Antibody Fv variants against a putative endoribonuclease L-PSP

Target, putative endoribonuclease L-PSP from Bacillota: MSIQRIISDKLPKAVGPYSHASYVNGWLYASGQLPIDPVSGNMPATIGDQTHQVFANLKALLAEKGMTFDHVVKTTVFLNDISDFATVNGVYGQYFSQEHYPARSAFQVGKLPLNAGIEIELVAYKEEA

Starting Fv (numbered sequentially along each chain, H: for heavy and L: for light; target residues carry no prefix): VH: QVQLQESGPGLVKPSETLSLTCTVSGFSIKKYNVHWVRQAPGKGLEWLGVIYAEGDTSYNTPFTSRLTISVDTSKNQFSLKLSSVTAADTAVYYCARLPLLEDSHWGQGTLVTVSS VL: EIVLTQSPDFQSVTPKEKVTITCRASQSVMNFLHWYQQKPDQSPKLLIKHASELESGIPSRFSGSGSGTDFTLTINSLEAEDAATYYCQQINSLPWTFGQGTKLEIK

The predicted pose of the binder on its target:
Amino acid sequence: MSIQRIISDKLPKAVGPYSHASYVNGWLYASGQLPIDPVSGNMPATIGDQTHQVFANLKALLAEKGMTFDHVVKTTVFLNDISDFATVNGVYGQYFSQEHYPARSAFQVGKLPLNAGIEIELVAYKEEA
Amino acid sequence: QVQLQESGPGLVKPSETLSLTCTVSGFSIKKYNVHWVRQAPGKGLEWLGVIYAEGDTSYNTPFTSRLTISVDTSKNQFSLKLSSVTAADTAVYYCARLPLLEDSHWGQGTLVTVSS
Amino acid sequence: EIVLTQSPDFQSVTPKEKVTITCRASQSVMNFLHWYQQKPDQSPKLLIKHASELESGIPSRFSGSGSGTDFTLTINSLEAEDAATYYCQQINSLPWTFGQGTKLEIK
């Protein structure tokens, strides 16, 4: 019927013409999250800490609809430098159970906003009650 | 209220180390990055570097061999040291809290003159 | 590093006139460009963040536009207190860089 646009005060302020997520019929389509702390507005220096911050932001976004990482269907991982993949993958694996890894694309892009090393978007699903 | 205040000697001799302190209040020193910017008299603004909340640093390329930015959490202070100074390092030095998505806060600046 | 080139370097302007200052980046900074005002013996004051977002407490006669490499600061009806030097700053990539500045004088 209608698409809910989610804007959360628990995430970094959206800079530009987008919502933090779109939600429809149990499906959540998240905007790519940059590794920015929503309270301080700052980005961690290292790629490992950046990856943890991205997941903290994704966790907060999923929680707006009572979802967890077990509801994630697909992730897309954007890397500023593919040589960081092993480090990112090590952090990434901590957020999912091995029996429930989502589908994933991961690749290097030309450039990410704000000199970020990583950005992650996701699609999640939870059956509505 | 967020405040940053620079302090240190106003005069430094050539070849010595310029040393400044930035005393902060009104925010958690462990959660925010702090930047240093300088401005030579009559000139524009020049970004020197940043100390991240987690303790890492990044310096502008011309300064990588001479600049050290550090933090003392027990004193709510950031420090800048610039070694081997010349007259070209004469400037007003600012510390600033410059988040990417939030409001900016600048110190008042302190003039450091490099002269014999 | 990303070089920001402002135009003009200097402009003498009359009160109530519209003033336009440009900033050109050597490569795209998306919308991650700030505008500052600096008066003599003062620290820089943020006017516009993220190309077009007016900072709280800044008069509505100030506005910013542009994205990518070409940016504009506009003062729609100049007031005497707007005499200052204006700087653009990009925050898309380290090292952060500033334009060389544009000085506005009233006359």

All structures and binding effects here are computed predictions, not measurements.

Trial 1. H:Asn33→Gly and L:Ser93→Asn went in together. H:Asn33 had rested against Asn42, while L:Ser93 only grazed Lys111 and Asn115. The predicted verdict was an impaired binder, so the starting Fv remained the working design. No reliable pose emerged, leaving the cause open, though glycine may have given up useful packing on Asn42.

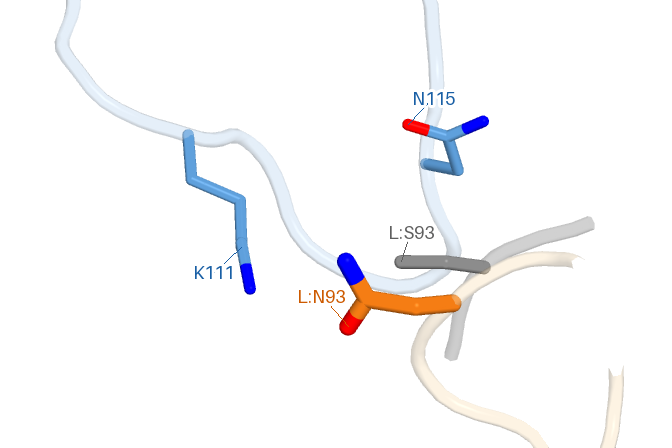
L:Ser93→Asn beside Lys111 and Asn115, with the old side chain gray, the new one orange and target residues blue. Only one of the repeated predictions is pictured each time, with dashes for its possible hydrogen bonds; some don't hold up in repeat predictions, and the text doesn't count them.

Trial 2. H:Lys31→Tyr changed a residue that skimmed Ser40 and Asn42, and H:Tyr52→Leu replaced a ring lying against Pro44 and Ala45. Binding was expected to be weaker than the working design's. The variant could not be placed with confidence. Aromatic rings often stack well on proline, so losing H:Tyr52 was a plausible but unproven cause.

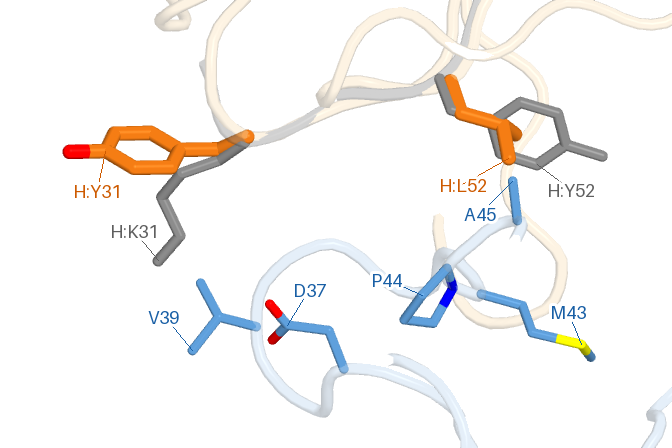
H:Lys31→Tyr and H:Tyr52→Leu, overlaid on the earlier pose, with Asp37, Val39, Met43, Pro44 and Ala45.

Trial 3. L:Met30→Asp and L:Ile91→Asp replaced side chains that touched Pro113 and Leu114, respectively. The pair was expected to lower affinity. The model settled on no clear binding mode, but putting carboxylates against this nonpolar patch probably carried a desolvation cost.

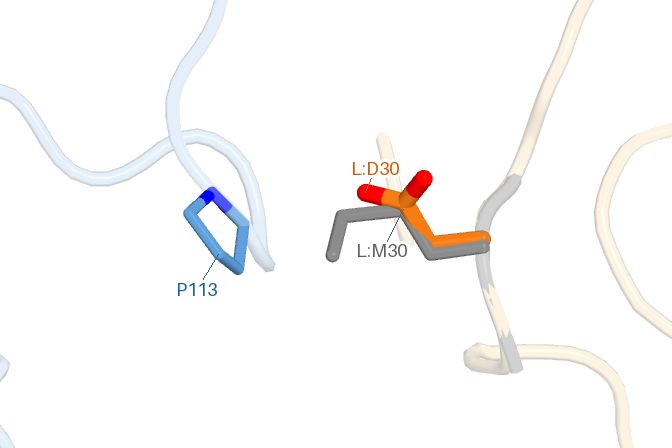
L:Met30→Asp near Pro113, superimposed on the earlier pose.

Trial 4. L:Phe32→Trp and L:Ile91→Tyr enlarged two side chains. L:Phe32 had contacted Val15, Pro113 and Leu114, and L:Ile91 also met Leu114. This variant was predicted to bind more loosely. Crowding around Leu114 was one possibility, although there was no trustworthy pose to check it against.

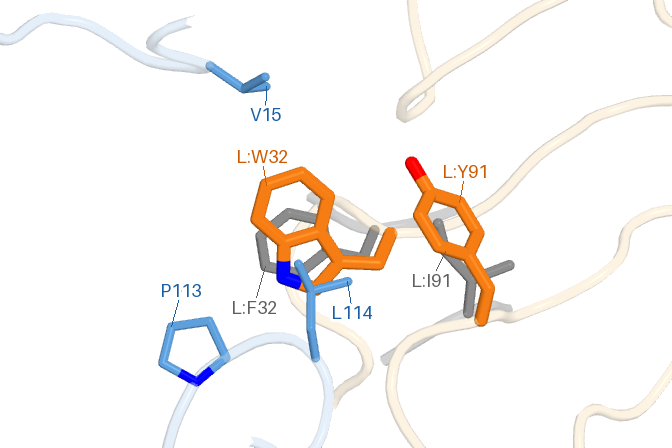
L:Phe32→Trp and L:Ile91→Tyr with Val15, Pro113 and Leu114.

Trial 5. L:Asn92→Asp altered a CDR-L3 residue that hydrogen-bonded to the backbone of Leu114 and Asn115. The computed verdict was a greatly improved binder, which became the working design. L:Asp92 kept the backbone bond with Asn115 and formed a salt bridge to Lys111. The backbone of L:Ser28 replaced L:Gln27 as a hydrogen-bond partner for that lysine, L:Ile91 left Leu114, and H:Asp56 came close to Asp49. The gain most likely came from pairing the lysine's charge with almost no change in side-chain size.

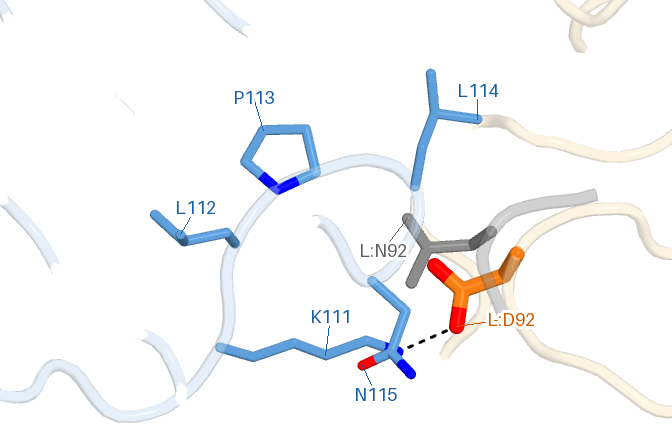
L:Asn92→Asp beside the target stretch from Lys111 to Asn115.

Trial 6. H:Asp56→Glu lengthened a CDR-H2 side chain that touched Ala45 and sat near the similarly charged Asp49. Expected binding was on par with the working design's, and the mutation was not kept. The glutamate reached Ala45 and Thr46 and was clear of Asp49, suggesting that neither the added contact nor the relieved repulsion mattered much.

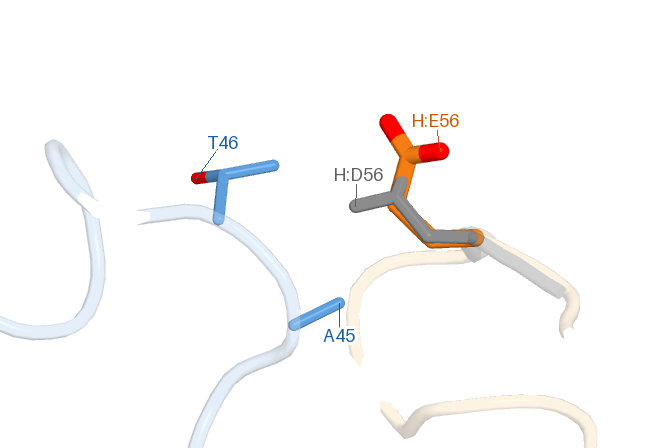
H:Asp56→Glu with Ala45 and Thr46.

Trial 7. H:Asn33→Asp, L:Asn31→Gly and L:Ser93→Arg were combined. H:Asn33 had packed against Asn42, whereas L:Asn31 only brushed Val15, as L:Ser93 did Lys111 and Asn115. The set was expected to lower affinity sharply. Without a dependable pose, no single mutation could be blamed, though an arginine beside the Lys111 salt bridge might have been electrostatically unfavorable.

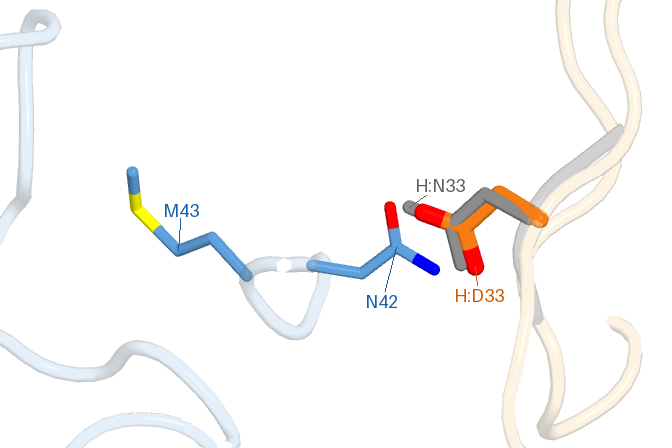
H:Asn33→Asp, placed on the earlier pose, near Asn42 and Met43.

Trial 8. L:Asp92→Ser put a small neutral residue at the position that paired with Lys111 and bonded to the Asn115 backbone. The variant was predicted to hold the target more loosely. Serine kept the backbone bond and hydrogen-bonded to Lys111, and L:Ile91 regained Leu114. With both asparagine and serine behind aspartate, the negative charge itself appeared to matter.

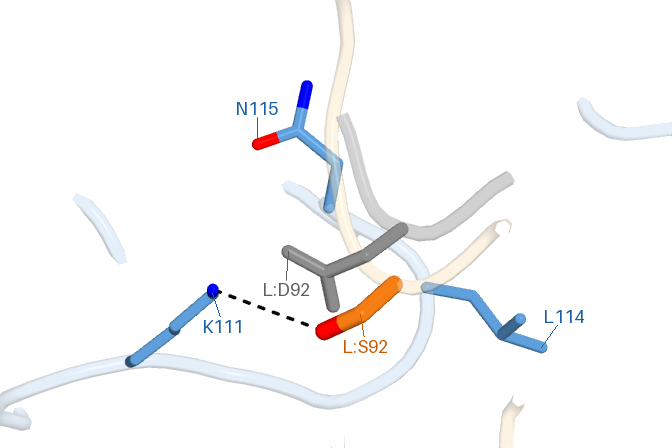
L:Asp92→Ser with Lys111, Leu114 and Asn115.

Trial 9. This trial joined H:Tyr52→His, H:Glu54→Asp and L:Phe32→Trp. H:Tyr52 had covered Pro44 and Ala45, H:Glu54 touched Pro44 and bonded to the Ala45 backbone, and L:Phe32 lay on Pro113 and Leu114. The modelled verdict was a severely impaired binder. H:His52 only grazed Met43, H:Asp54 retained just its proximity to Asp49, and H:Asp56 lost Ala45. L:Trp32 added Val15 and H:Leu101 picked up Pro12, so the loss of CDR-H2 contacts seemed the likelier cause.

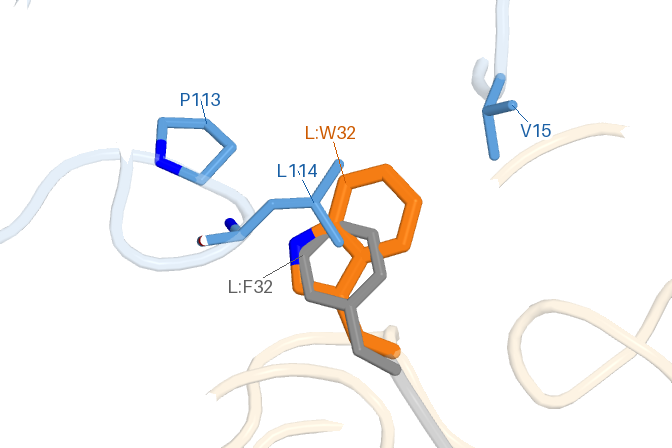
L:Phe32→Trp with Val15, Pro113 and Leu114.

Trial 10. H:Pro99→Ser changed a CDR-H3 residue resting on Gly41, and L:Asn31→Ile changed one that scarcely reached Val15. Binding was expected to be stronger than the working design's, and both were carried forward. H:Ser99 stayed on Gly41, and L:Ile31 packed against Val15. In addition, H:Leu101 met Gly41, H:Glu102 formed a salt bridge with Lys13, and L:Asp92 bonded to the Leu114 backbone. Removing proline may have let the loop settle closer, and isoleucine suited a valine neighbor, but the effects were not separated.

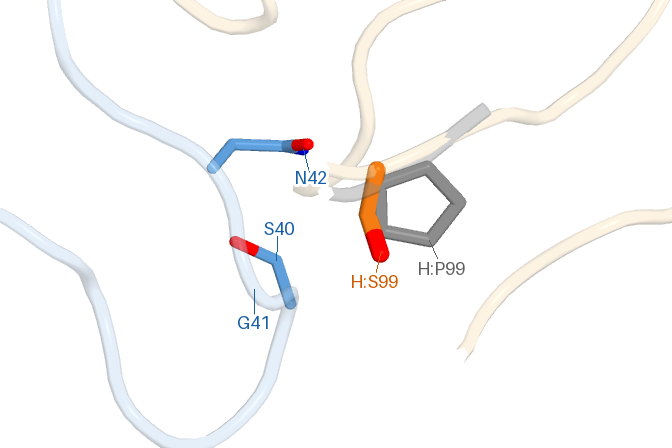
H:Pro99→Ser with Ser40, Gly41 and Asn42.

Trial 11. H:Ser58→Ala, H:Glu102→Tyr and L:Phe32→Tyr came together. H:Ser58 had no consistent target contact, H:Glu102 paired with Lys13, and L:Phe32 touched Pro113 and Leu114. The trio was expected to raise affinity and entered the working design. H:Tyr102 lay against Lys13 and the stretch from Pro38 to Gly41, hydrogen-bonding to the backbone of Lys13 and Pro38. H:Ala58 remained unengaged, and L:Tyr32 kept the same partners. The H:Leu100 backbone gained a bond to Asn42, while L:Ile31 lost Val15 and L:Asp92 lost its Leu114 bond. The broad fit of H:Tyr102 plausibly outweighed the salt bridge it replaced, although that mutation was never tested alone.

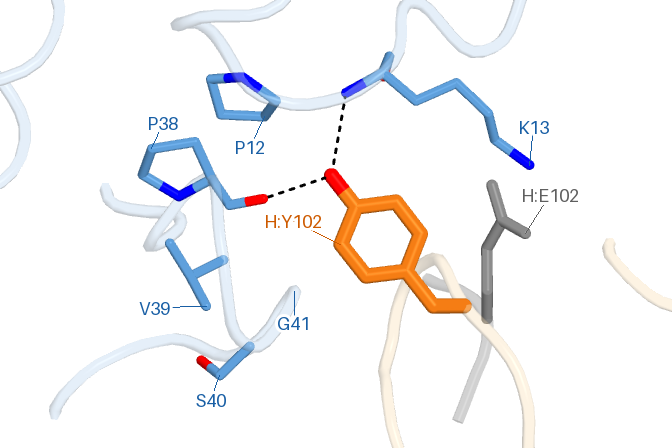
H:Glu102→Tyr with Pro12, Lys13 and the stretch from Pro38 to Gly41.

Trial 12. H:Leu101→Phe replaced a residue that packed against Pro12, Ile36 and Gly41 and bonded through its backbone to Lys13. The prediction was looser binding. Phenylalanine kept Ile36 and Gly41 but traded Pro12 and Lys13 for Val15 and Leu114, and neighboring H:Tyr102 also lost its hold on Lys13. The bulkier ring probably shifted the loop.

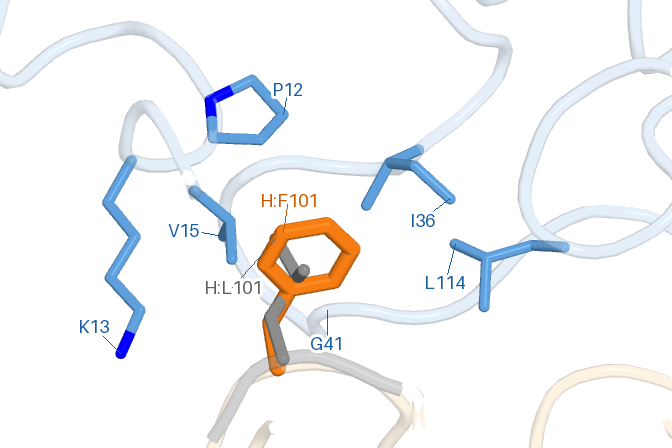
H:Leu101→Phe among Pro12, Lys13, Val15, Ile36, Gly41 and Leu114.

Trial 13. H:Asn33→Ala, H:Leu100→Tyr and H:Tyr102→Gln were made together. H:Asn33 had touched Asn42; H:Leu100 packed against Asn42, Met43 and Leu114, with backbone bonds to Gly41 and Asn42; and H:Tyr102 spanned Lys13 and the Pro38 loop. The predicted verdict was a much poorer binder. H:Ala33 bonded to Asn42 through its backbone, and H:Tyr100 kept most of leucine's contacts while adding Ile36. However, H:Gln102 hardly reached Lys13, and H:Tyr52 slipped off Pro44. Losing the H:Tyr102 ring was the most plausible cause, though the other mutations could have contributed.

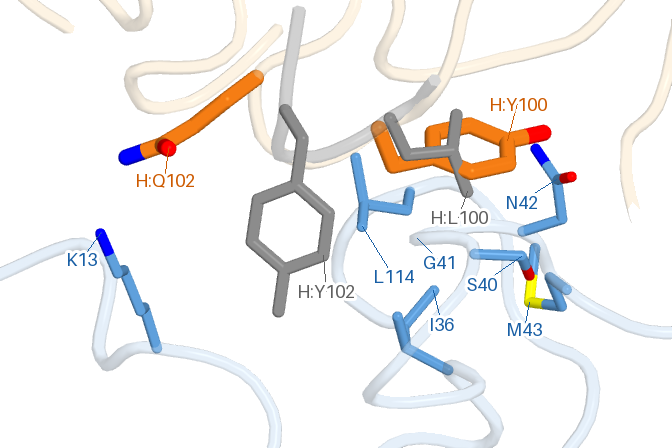
H:Leu100→Tyr and H:Tyr102→Gln with Lys13, Ile36, Ser40 through Met43, and Leu114.

Trial 14. H:Leu101→Asp introduced a charge where leucine met Pro12, Ile36 and Gly41. Binding was expected to be far weaker than the working design's. Aspartate touched only Gly41. The backbone bonds from H:Leu98 and H:Leu100 to Asn42 disappeared, as did the bond from H:Ser99 to Ser40. A short carboxylate presumably could not fill this nonpolar site, unsettling the surrounding loop.

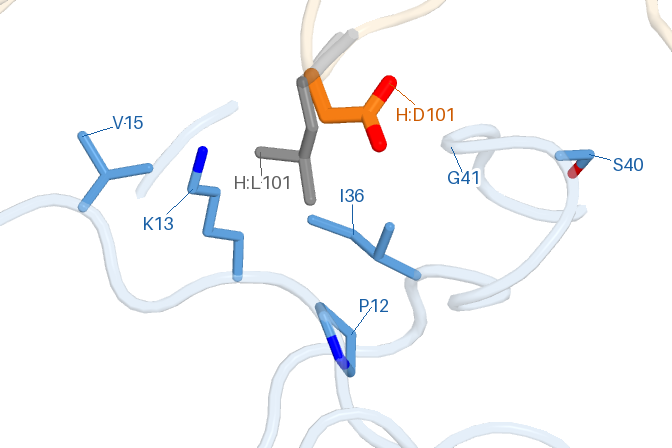
H:Leu101→Asp among Pro12, Lys13, Val15, Ile36, Ser40 and Gly41.

Trial 15. H:Ser99→Asn changed a residue that by then hydrogen-bonded to the backbone of Ser40 and Gly41. It was expected to leave affinity about the same, and serine stayed. Asparagine simply packed against Gly41, while H:Leu98 and H:Leu100 lost their Asn42 contacts. The contacts did not explain why these losses were tolerated.

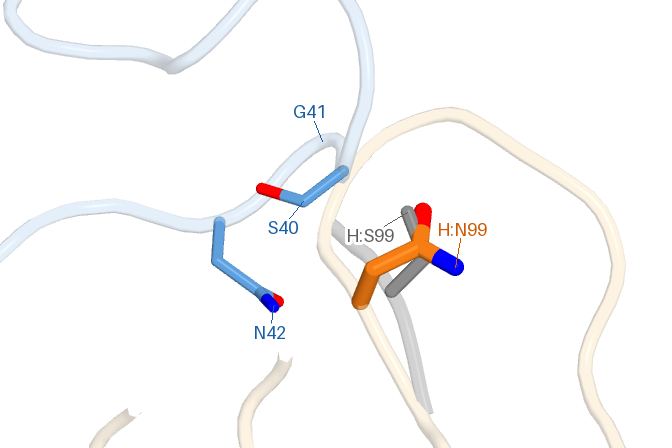
H:Ser99→Asn with Ser40, Gly41 and Asn42.

The best design overall came from trial 11 and carried H:Ser58→Ala, H:Pro99→Ser, H:Glu102→Tyr, L:Asn31→Ile, L:Phe32→Tyr and L:Asn92→Asp. Its interface was modelled confidently, and it was predicted to bind far better than the starting Fv.

Its sequence: VH: QVQLQESGPGLVKPSETLSLTCTVSGFSIKKYNVHWVRQAPGKGLEWLGVIYAEGDTAYNTPFTSRLTISVDTSKNQFSLKLSSVTAADTAVYYCARLSLLYDSHWGQGTLVTVSS VL: EIVLTQSPDFQSVTPKEKVTITCRASQSVMIYLHWYQQKPDQSPKLLIKHASELESGIPSRFSGSGSGTDFTLTINSLEAEDAATYYCQQIDSLPWTFGQGTKLEIK

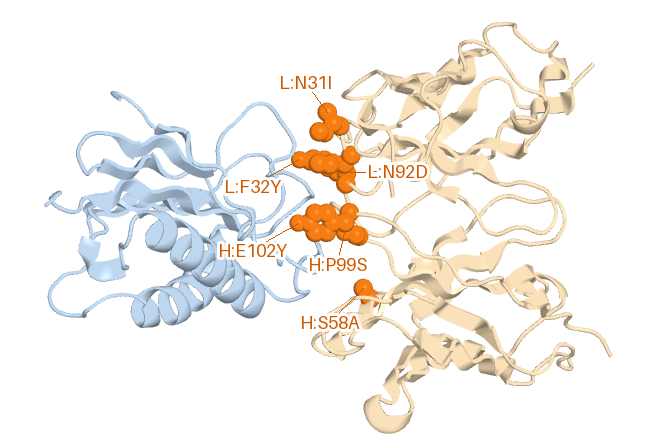
The whole final complex, with the target pale blue, the binder pale orange and side chains that differ from the start as orange spheres.

Against this target, the predictions favored a negative charge facing Lys111, supplied by L:Asp92, the clearest gain from a single mutation. They also favored a CDR-H3 fitted closely to the loop from Pro38 to Met43. That meant medium-sized aliphatic side chains at H:Leu100 and H:Leu101, a ring able to both pack and hydrogen-bond at H:Tyr102, and a small polar residue at H:Ser99, where asparagine did about as well. On either side, the preferred designs kept H:Tyr52 and the long reach of H:Glu54 at Pro44 and Ala45, H:Asn33 at Asn42, and an aromatic such as L:Tyr32 over Pro113 and Leu114.

The predictions argued against neutralizing L:Asp92 or replacing H:Leu101 with either an acid or a bulky ring. Less certainly, because the mutations came in groups, they also disfavored carboxylates aimed at Pro113 and Leu114, enlarging both light-chain side chains around Leu114 at once, and giving up H:Tyr52 or H:Tyr102.